# Editing a Four-Helix Minibinder Against a Bacterial BON Domain

The target was a BON domain-containing protein from bacteria, and the sequence used may have been only one domain of it. BON domains are small folds often found in proteins of the bacterial cell envelope.

Target sequence: MSDEFSRYETNRRVKQILVSRNVDMTKINYSCVNKTIHFYGSLSKLSQEDLSLPNIEALVSELMNLPHVSNIQFDLDNWFISAEPGDVSITRVGGKSIDKHQGKKDQSE

The site combined a helix, a strand edge and a nearby loop. The helix presented R7, Y8, N11, R12 and K15, so it was rich in positive charge, with one exposed aromatic ring. Next to it lay M25, T26 and K27, then the strand residues I28, N29, Y30, S31 and V33. Y40 and G41 closed off the far side.

The binder was a 74-residue minibinder made of four helices.

Starting design: GFSRRLERYRERIEEVERNPYKAYAIGAEIVDEIIKRGKAKETLEELLKELEKRSDNYDMFIVLVMEALEKLSQ

The two are predicted to dock like this:
Amino acid sequence: MSDEFSRYETNRRVKQILVSRNVDMTKINYSCVNKTIHFYGSLSKLSQEDLSLPNIEALVSELMNLPHVSNIQFDLDNWFISAEPGDVSITRVGGKSIDKHQGKKDQSE
Amino acid sequence: GFSRRLERYRERIEEVERNPYKAYAIGAEIVDEIIKRGKAKETLEELLKELEKRSDNYDMFIVLVMEALEKLSQ
Repeated sequence: MSDEFSRYETNRRVKQILVSRNVDMTKINYSCVNKTIHFYGSLSKLSQEDLSLPNIEALVSELMNLPHVSNIQFDLDNWFISAEPGDVSITRVGGKSIDKHQGKKDQSE
Repeated sequence: GFSRRLERYRERIEEVERNPYKAYAIGAEIVDEIIKRGKAKETLEELLKELEKRSDNYDMFIVLVMEALEKLSQ
């Protein structure tokens, strides 16, 4: 099986995962290179509703189970996501939790 | 060179490089137009060859083209 076939199949599966979970595909893009998926943009639903924390956890888990994927890097405007095997961290950008969960005191509080 | 069959889509194809977030929206629009205009298989095959020469920003667009080609084979 060639690397070109594997890359297309991986990108297709990522698309299927995002679409099946009603992600607004007009706000996000990604590429899978060298077994790493790099996401950029915003992770939002097609509807006006936000993705819940469990929705994002499930999405990330499904992505991490893809064959030929060793790493996922998120560069999103609306979420901080760190996805390592056995260690997934998800925090909403612009929420107060960034001050608390980023390993420091509560900013100016 | 750039295919004459693709000339009407040139500007939007180039826009994906400048605004990679638009890859899905632009790709879906162009694929839909190609299917509606006829000669879809030939045009999609030419489009695939063009996109494969371009940056990784076009990967999602390529997925849409290949899915459309698969659907036409059914």

Two of its helices did most of the work. On helix 2, P20, Y21 and Y24 faced the target's N29, Y40, G41 and M25. On helix 4, a row of residues from D56 to E70 ran along the target's basic helix and the neighboring strand. Everything that follows, structures and outcomes alike, came from a structure prediction model; no assay measured any of it.

Each mutant was built on the best design so far and compared with it. It is worth pausing after each mutation to guess the result.

## 1. M66S/E67Y

Both mutations sat on helix 4. M66 packed against the target's Y8, while E67 lay against R12 and K15 and formed salt bridges with both. S66 was small and polar; Y67 was aromatic and uncharged.

The mutant ranked far worse, and the starting design remained the best. Neither new side chain was placed reliably by the model. Losing a negative charge opposite two basic residues probably hurt, but the pair could not be separated.

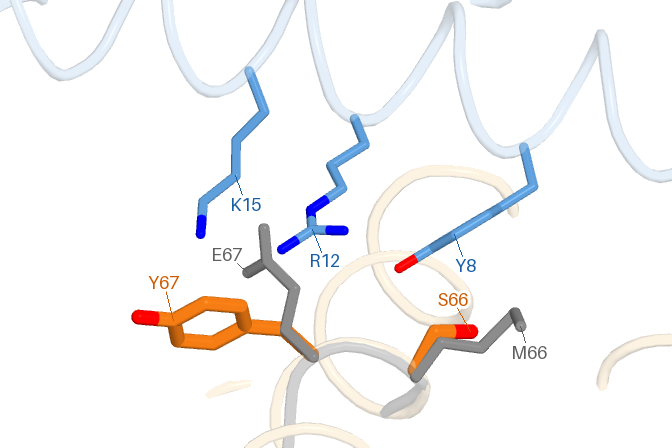
Close-up of M66S/E67Y laid onto the earlier design's pose, with the old side chains in gray, the new ones in orange and the target's Y8, R12 and K15 in blue. In every panel, a dashed line is a polar contact in that particular model; the text follows the consensus of the predictions, so the two can differ.

## 2. A23S/E70D

A23, on helix 2, only grazed the target's N29. E70, near the end of helix 4, hydrogen-bonded to Y8 and formed a salt bridge with R12. E70D kept the negative charge on a shorter side chain.

This mutant ranked worse, though not by the margin of the first, and it was dropped. The model gave no dependable position for S23 or D70. The shorter aspartate may have reached R12 less well, but A23S could have contributed too.

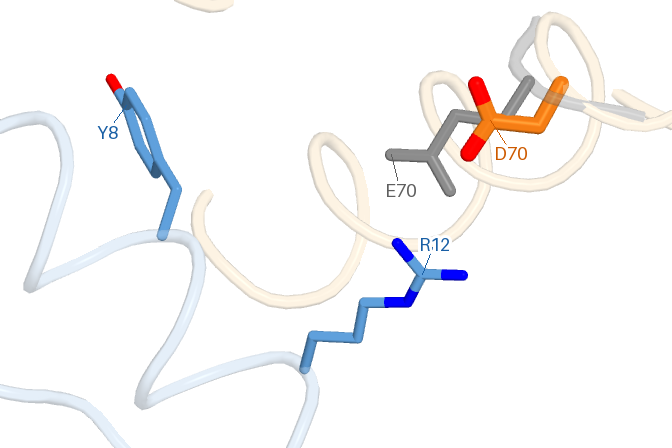
Close-up of E70D with the target's Y8 and R12.

## 3. M60Q

M60 sat mid-helix 4, packed against the target's K15 and Y30. The mutation swapped a nonpolar side chain for a polar, uncharged one of similar length.

Predicted affinity increased, and M60Q was carried forward as the best design so far. The Q60 side chain hydrogen-bonded to the backbone of I28 and to N29, and it packed against N29 and Y30. The likely reason is that glutamine could hydrogen-bond to this polar strand edge, where methionine's side chain offered little chance of it.

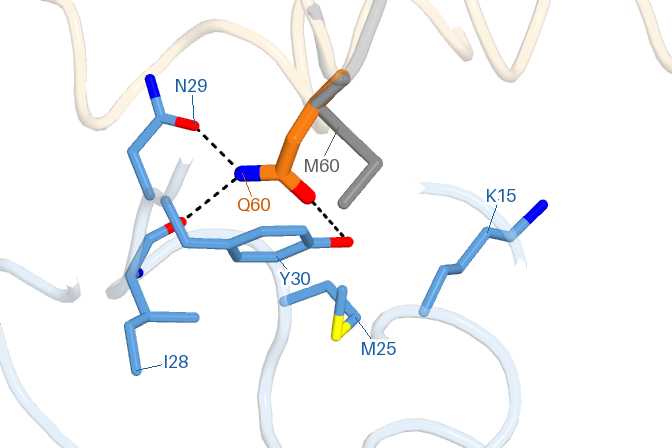
Close-up of M60Q with the target's K15, M25, I28, N29 and Y30.

## 4. Y21H/Q60D

Y21, on helix 2, packed against the target's Y40 and G41. Q60 was the newly installed glutamine, bonded to I28 and N29. Here the first became histidine and the second a shorter, negatively charged aspartate.

Ranked against the best design so far, this mutant was far worse, and neither mutation was kept. Both new residues lacked a trustworthy pose. Exchanging a neutral amide for a charge at position 60 was a plausible cause, but Y21H came along with it.

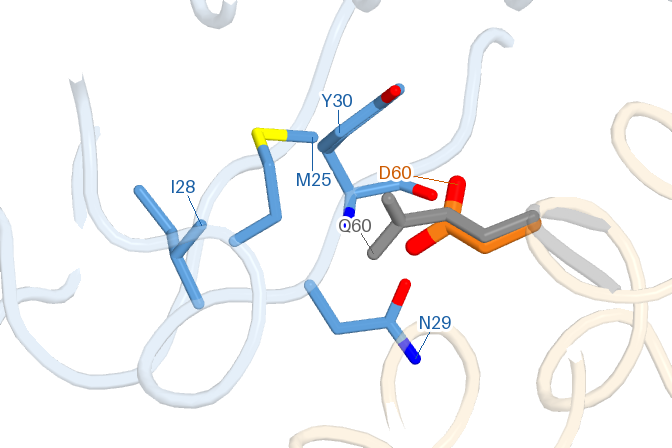
Close-up of Q60D laid onto the earlier design's pose, with the target's M25, I28, N29 and Y30.

## 5. A25F

A25, on helix 2, was a small residue resting against the target's T26. Phenylalanine put a large aromatic ring in its place.

Predicted affinity decreased sharply, and A25 stayed. F25 made no lasting contact with the target, and even the T26 contact was gone. The ring was probably too big for a place that had held only a methyl group.

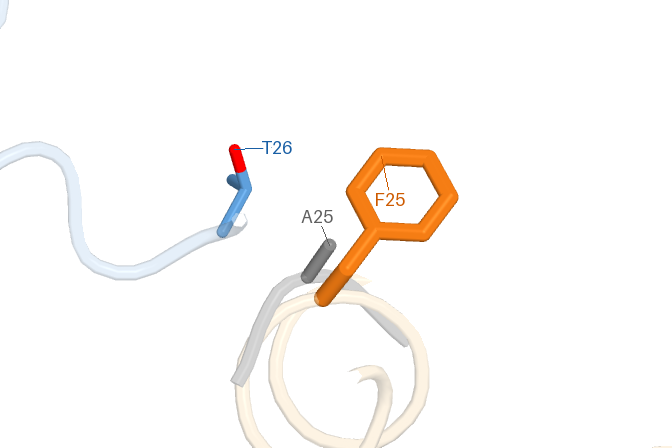
Close-up of A25F with the target's T26.

## 6. E52K/E67K

E52, on helix 3, had no steady contact with the target. E67 still held its salt bridges to R12 and K15. Both glutamates became lysines, reversing their charge.

The result ranked far worse, so both glutamates remained. Neither lysine was confidently positioned. K67 would have put positive charge near two positive target residues, and repulsion there is a reasonable inference, although E52K was never tested apart from it.

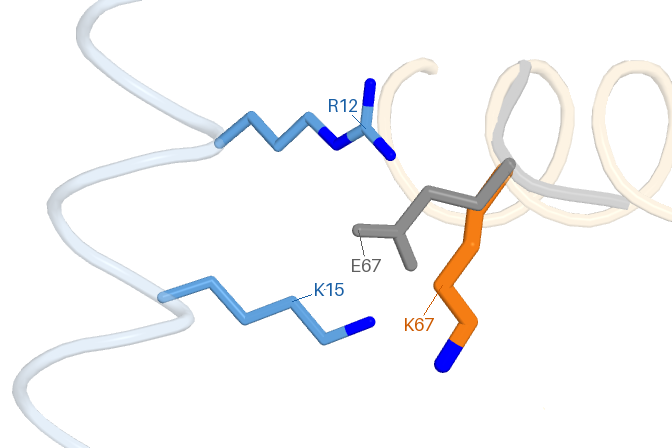
Close-up of E67K laid onto the earlier design's pose, with the target's R12 and K15.

## 7. A23L

Position 23 came up again, this time alone. The alanine still brushed N29 and did little else; leucine was nonpolar too, but larger.

This single mutation ranked far worse and was discarded. The model could not place L23 with any certainty. Since polarity hardly changed, the added bulk was the likelier problem.

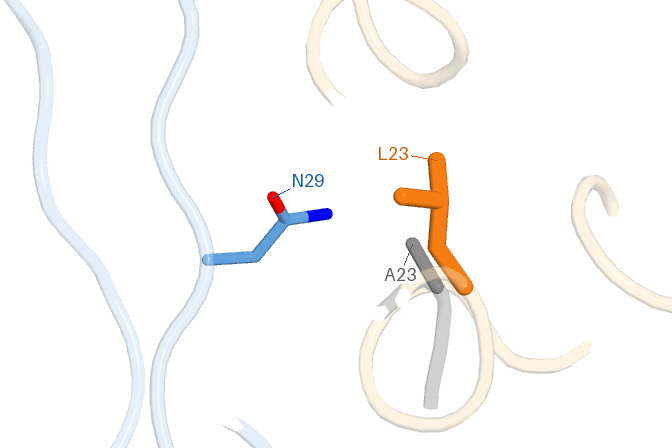
Close-up of A23L with the target's N29.

## 8. Y21W

Y21 still packed against the target's Y40 and G41. Tryptophan kept the aromatic character but was larger.

The two designs ranked about the same, so there was no gain to carry forward and Y21 stayed. W21 lost the Y40 and G41 contacts and lightly touched a stretch from M25 to N29 instead. One set of contacts seems to have roughly made up for the other.

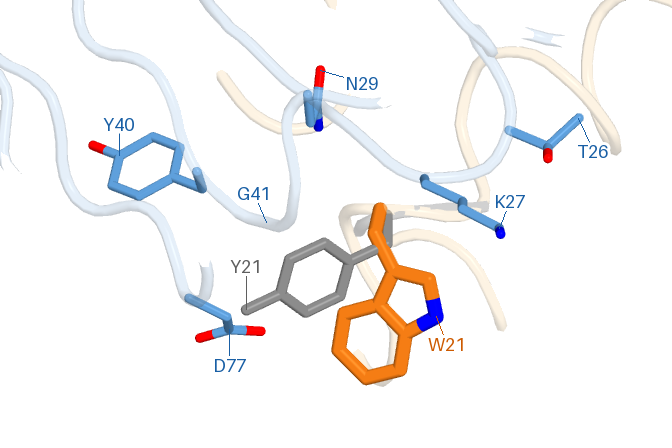
Close-up of Y21W with the target's T26, K27, N29, Y40, G41 and D77.

## 9. E52M/D56E

E52 had no steady target contact. D56, at the start of helix 4, formed a salt bridge with R7 and packed against S31. The mutant had a nonpolar methionine at 52 and a longer acid at 56.

It ranked better, and both mutations were carried forward. M52 now packed against Y8, while E56 packed against S31 and V33 but gave up the salt bridge with R7. Nearby, D59 gained packing on Y8 and lost its hydrogen bond to N11. The new nonpolar contact between M52 and Y8 may have helped, but the gain belonged to the pair.

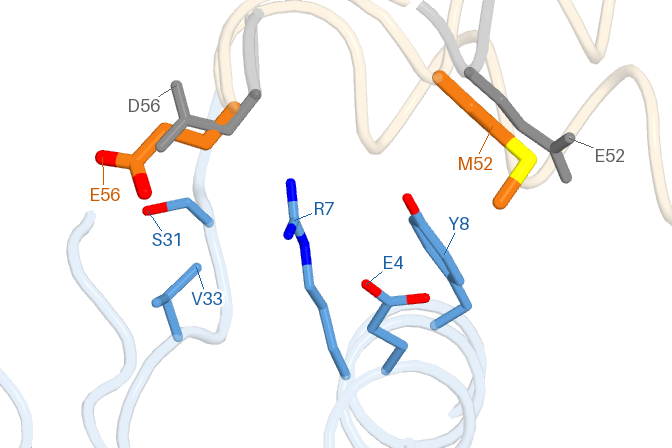
Close-up of E52M/D56E with the target's E4, R7, Y8, S31 and V33.

## 10. D59E/E67I

D59, on helix 4, formed a salt bridge with R7 and packed against Y8. E67 paired with R12 and K15. D59E kept the charge on a longer side chain; E67I removed the charge altogether.

Predicted affinity decreased by a wide margin, and the best design so far was unchanged. Neither E59 nor I67 had a reliable pose. An uncharged residue facing R12 and K15 was a likely weakness, while the share due to D59E stayed unknown.

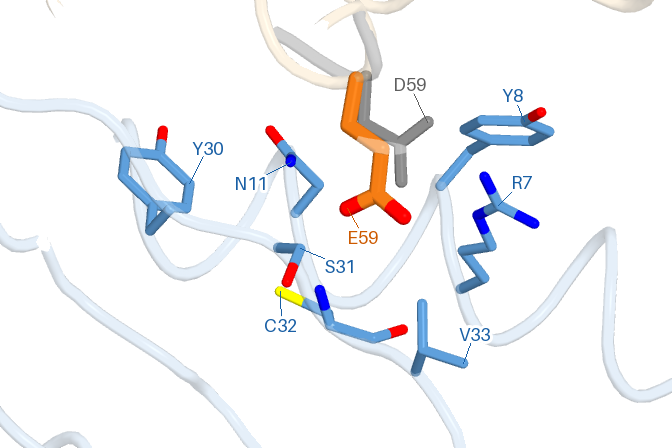
Close-up of D59E laid onto the earlier design's pose, with the target's R7, Y8, N11, Y30, S31, C32 and V33.

## 11. Y24I/Q60L

Y24, on helix 2, packed against the target's K15 and M25. Q60 hydrogen-bonded to the backbone of I28 and to N29 and Y30. Both became nonpolar aliphatic residues.

This one also ranked far worse and went no further. The model was unsure where either side chain belonged. Leucine could not replace glutamine's hydrogen bonds, which may explain part of the drop; the loss of the tyrosine ring may explain another part.

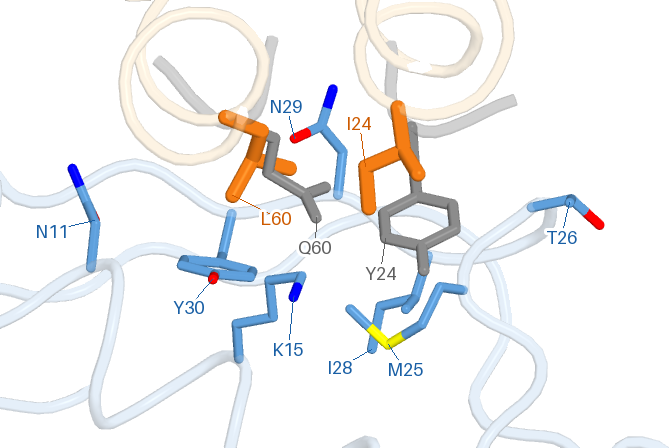
Close-up of Y24I/Q60L with the target's N11, K15, M25, T26, I28, N29 and Y30.

## 12. N57L/V63I

N57, on helix 4, hydrogen-bonded to N29 through its backbone and also to Y40. V63 packed against N11 and R12. Both mutations made the side chains larger and nonpolar.

The mutant ranked worse, a plain loss rather than a large one, and both original residues stayed. L57 kept the backbone bond to N29 but lost the bond to Y40. I63 packed against Y8 as well as N11 and R12, yet E67 lost its salt bridge with R12. Those two lost polar contacts probably outweighed the extra packing.

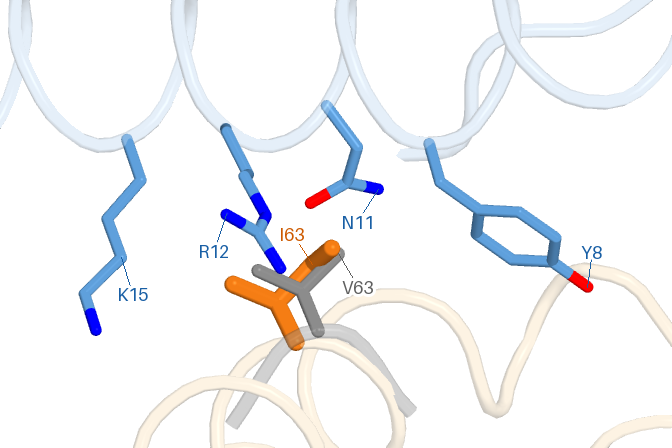
Close-up of V63I with the target's Y8, N11, R12 and K15.

## 13. Y21R/M66E

Y21 packed against the target's Y40 and G41, and M66 against Y8. The mutations placed a positive charge on helix 2 and a negative one on helix 4.

The outcome was far worse, and neither was kept. On paper there were gains: R21 held G41 and formed a salt bridge with the target's D77, D59 contacted N11, and E67 packed against K15. But Y40 was lost, and E66 only skimmed Y8 and R12. Replacing nonpolar M66 with a charge may have cost packing on Y8, though these contacts did not fully explain so large a drop.

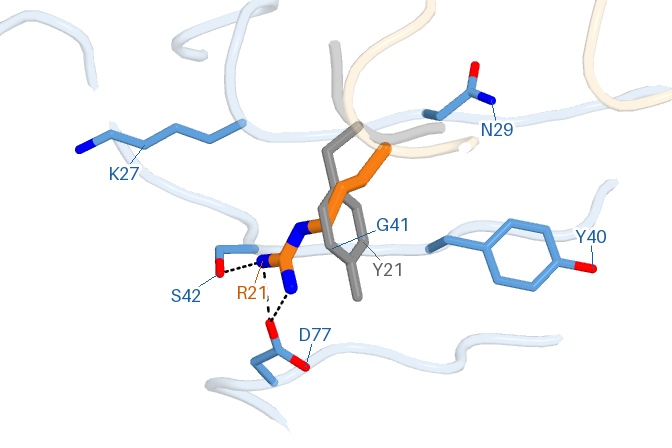
Close-up of Y21R with the target's K27, N29, Y40, G41, S42 and D77.

## 14. Y24H/E70A

Y24 packed against K15 and M25, and E70 formed a salt bridge with R12. Histidine was a smaller, more polar ring; alanine removed the acid.

Predicted affinity decreased greatly, so the mutant was set aside. Neither H24 nor A70 came with a dependable pose. Alanine could not form the salt bridge with R12, a probable cost, but Y24H clouded the comparison.

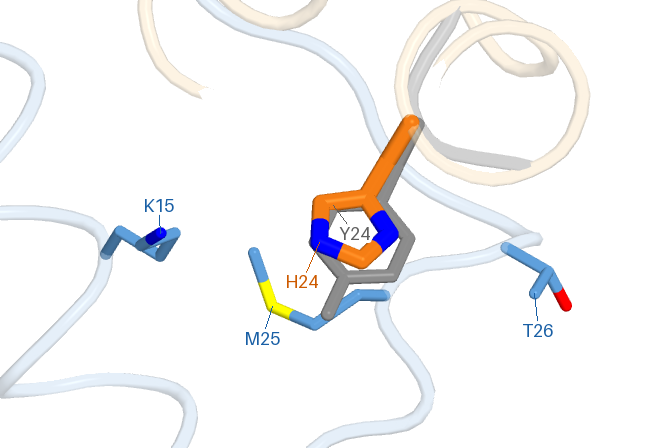
Close-up of Y24H laid onto the earlier design's pose, with the target's K15, M25 and T26.

## 15. Q60E

Q60 still hydrogen-bonded to the I28 backbone, N29 and Y30. Glutamate was almost the same size, so this lone mutation mainly tested charge.

It ranked far worse, and Q60 stayed. The model found no convincing placement for E60. With size nearly constant, the negative charge was the likely culprit.

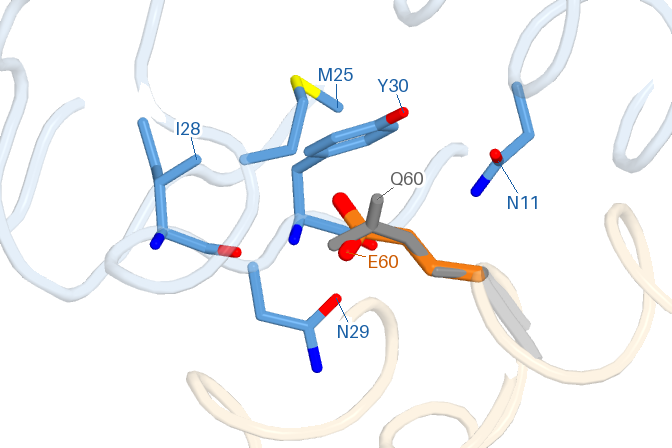
Close-up of Q60E laid onto the earlier design's pose, with the target's N11, M25, I28, N29 and Y30.

## 16. Y21M/I62A

Y21 packed against the target's Y40 and G41, and I62, on helix 4, against Y8. Methionine replaced the aromatic ring with a flexible nonpolar chain, and alanine trimmed the isoleucine.

The mutant ranked better, and both mutations were carried forward. M21 kept Y40 and G41 and added K27 and I28; A62 still packed against Y8. D59 also packed against R7, and E67 against K15. The wider nonpolar contact of M21 may have helped, but I62A was not tested separately.

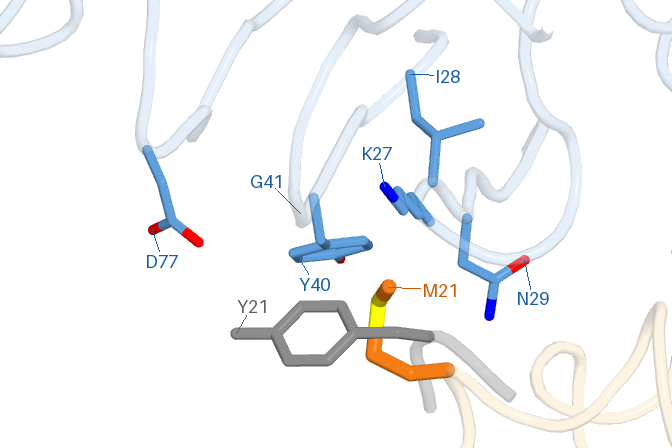
Close-up of Y21M with the target's K27, I28, N29, Y40, G41 and D77.

## 17. Y24F/Q60E

Y24 packed against M25, and Q60 hydrogen-bonded to N29 and Y30 while packing against Y30. Y24F removed only a hydroxyl group; Q60E brought back the negative charge.

Once more the ranking was far worse, and the best design so far held. Neither residue was placed with confidence. Q60E had already done as badly alone, so it could account for the loss, leaving Y24F unjudged.

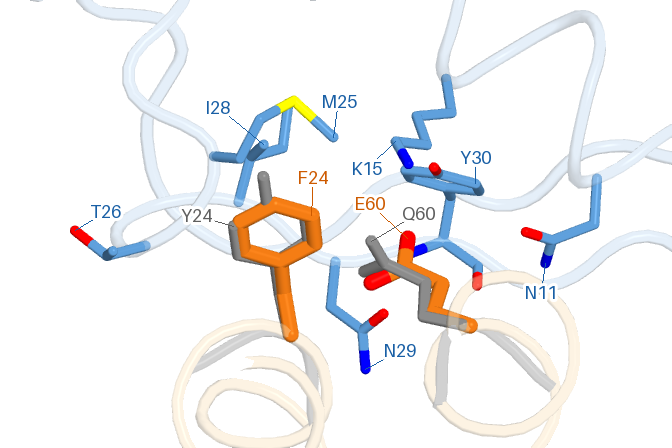
Close-up of Y24F/Q60E laid onto the earlier design's pose, with the target's N11, K15, M25, T26, I28, N29 and Y30.

## 18. P20L

P20, on helix 2, hydrogen-bonded to the target's N29 through its backbone. Leucine was also nonpolar, but lacked proline's rigid ring.

The mutant ranked far worse, and P20 was retained. L20 had no reliable pose, and the contacts did not explain why the loss was so large.

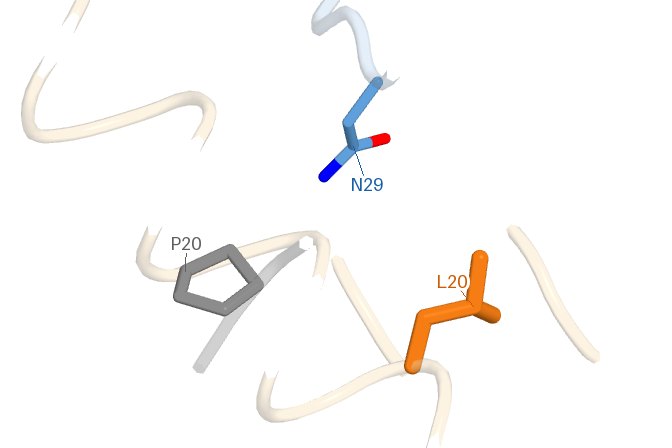
Close-up of P20L laid onto the earlier design's pose, with the target's N29.

## The best design overall

The Y21M/I62A mutant finished as the best design. It differed from the start by Y21M, E52M, D56E, M60Q and I62A, and it ranked far better than the start, with a confidently predicted interface.

Final design: GFSRRLERYRERIEEVERNPMKAYAIGAEIVDEIIKRGKAKETLEELLKELMKRSENYDQFAVLVMEALEKLSQ

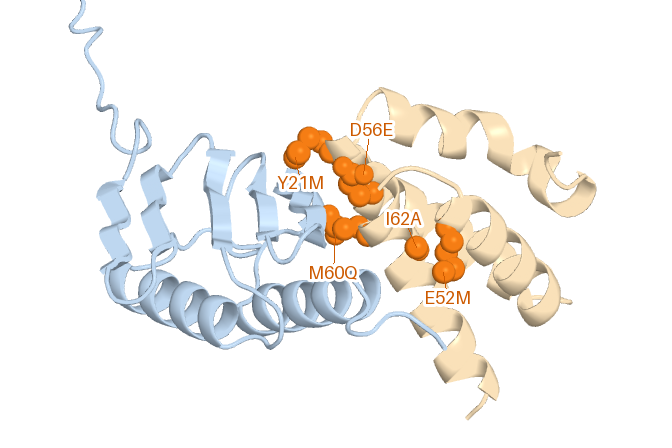
The whole final complex, with the target in pale blue, the binder in pale orange and the side chains that differ from the start as orange spheres.

## What this target wanted from a binder

The predictions favored a neutral, hydrogen-bonding side chain at position 60, facing N29 and Y30. Glutamine beat methionine there, and glutamate alone failed badly. Aspartate and leucine also failed, though always with a partner mutation.

Opposite the basic helix, they favored keeping acids: E67 near R12 and K15, E70 near R12, and D59 near R7. Every mutant that changed one of these ranked worse or far worse, but each carried a second mutation, so the cost of any single change remained uncertain.

Around Y8, nonpolar side chains appeared to suit the site: M52, A62, V63 and M66. At position 21, methionine reached across K27, I28, Y40 and G41 in a better-ranked pair, while tryptophan alone changed little.

On helix 2, the predictions favored leaving P20 alone and keeping positions 23 and 25 small, since A23L and A25F each failed badly by themselves. Y24 was best kept as well, though its replacements were never tested alone. The main things to avoid were bulk at 23 and 25, negative charge at 60 and, more tentatively, the loss of acids facing R12 and K15.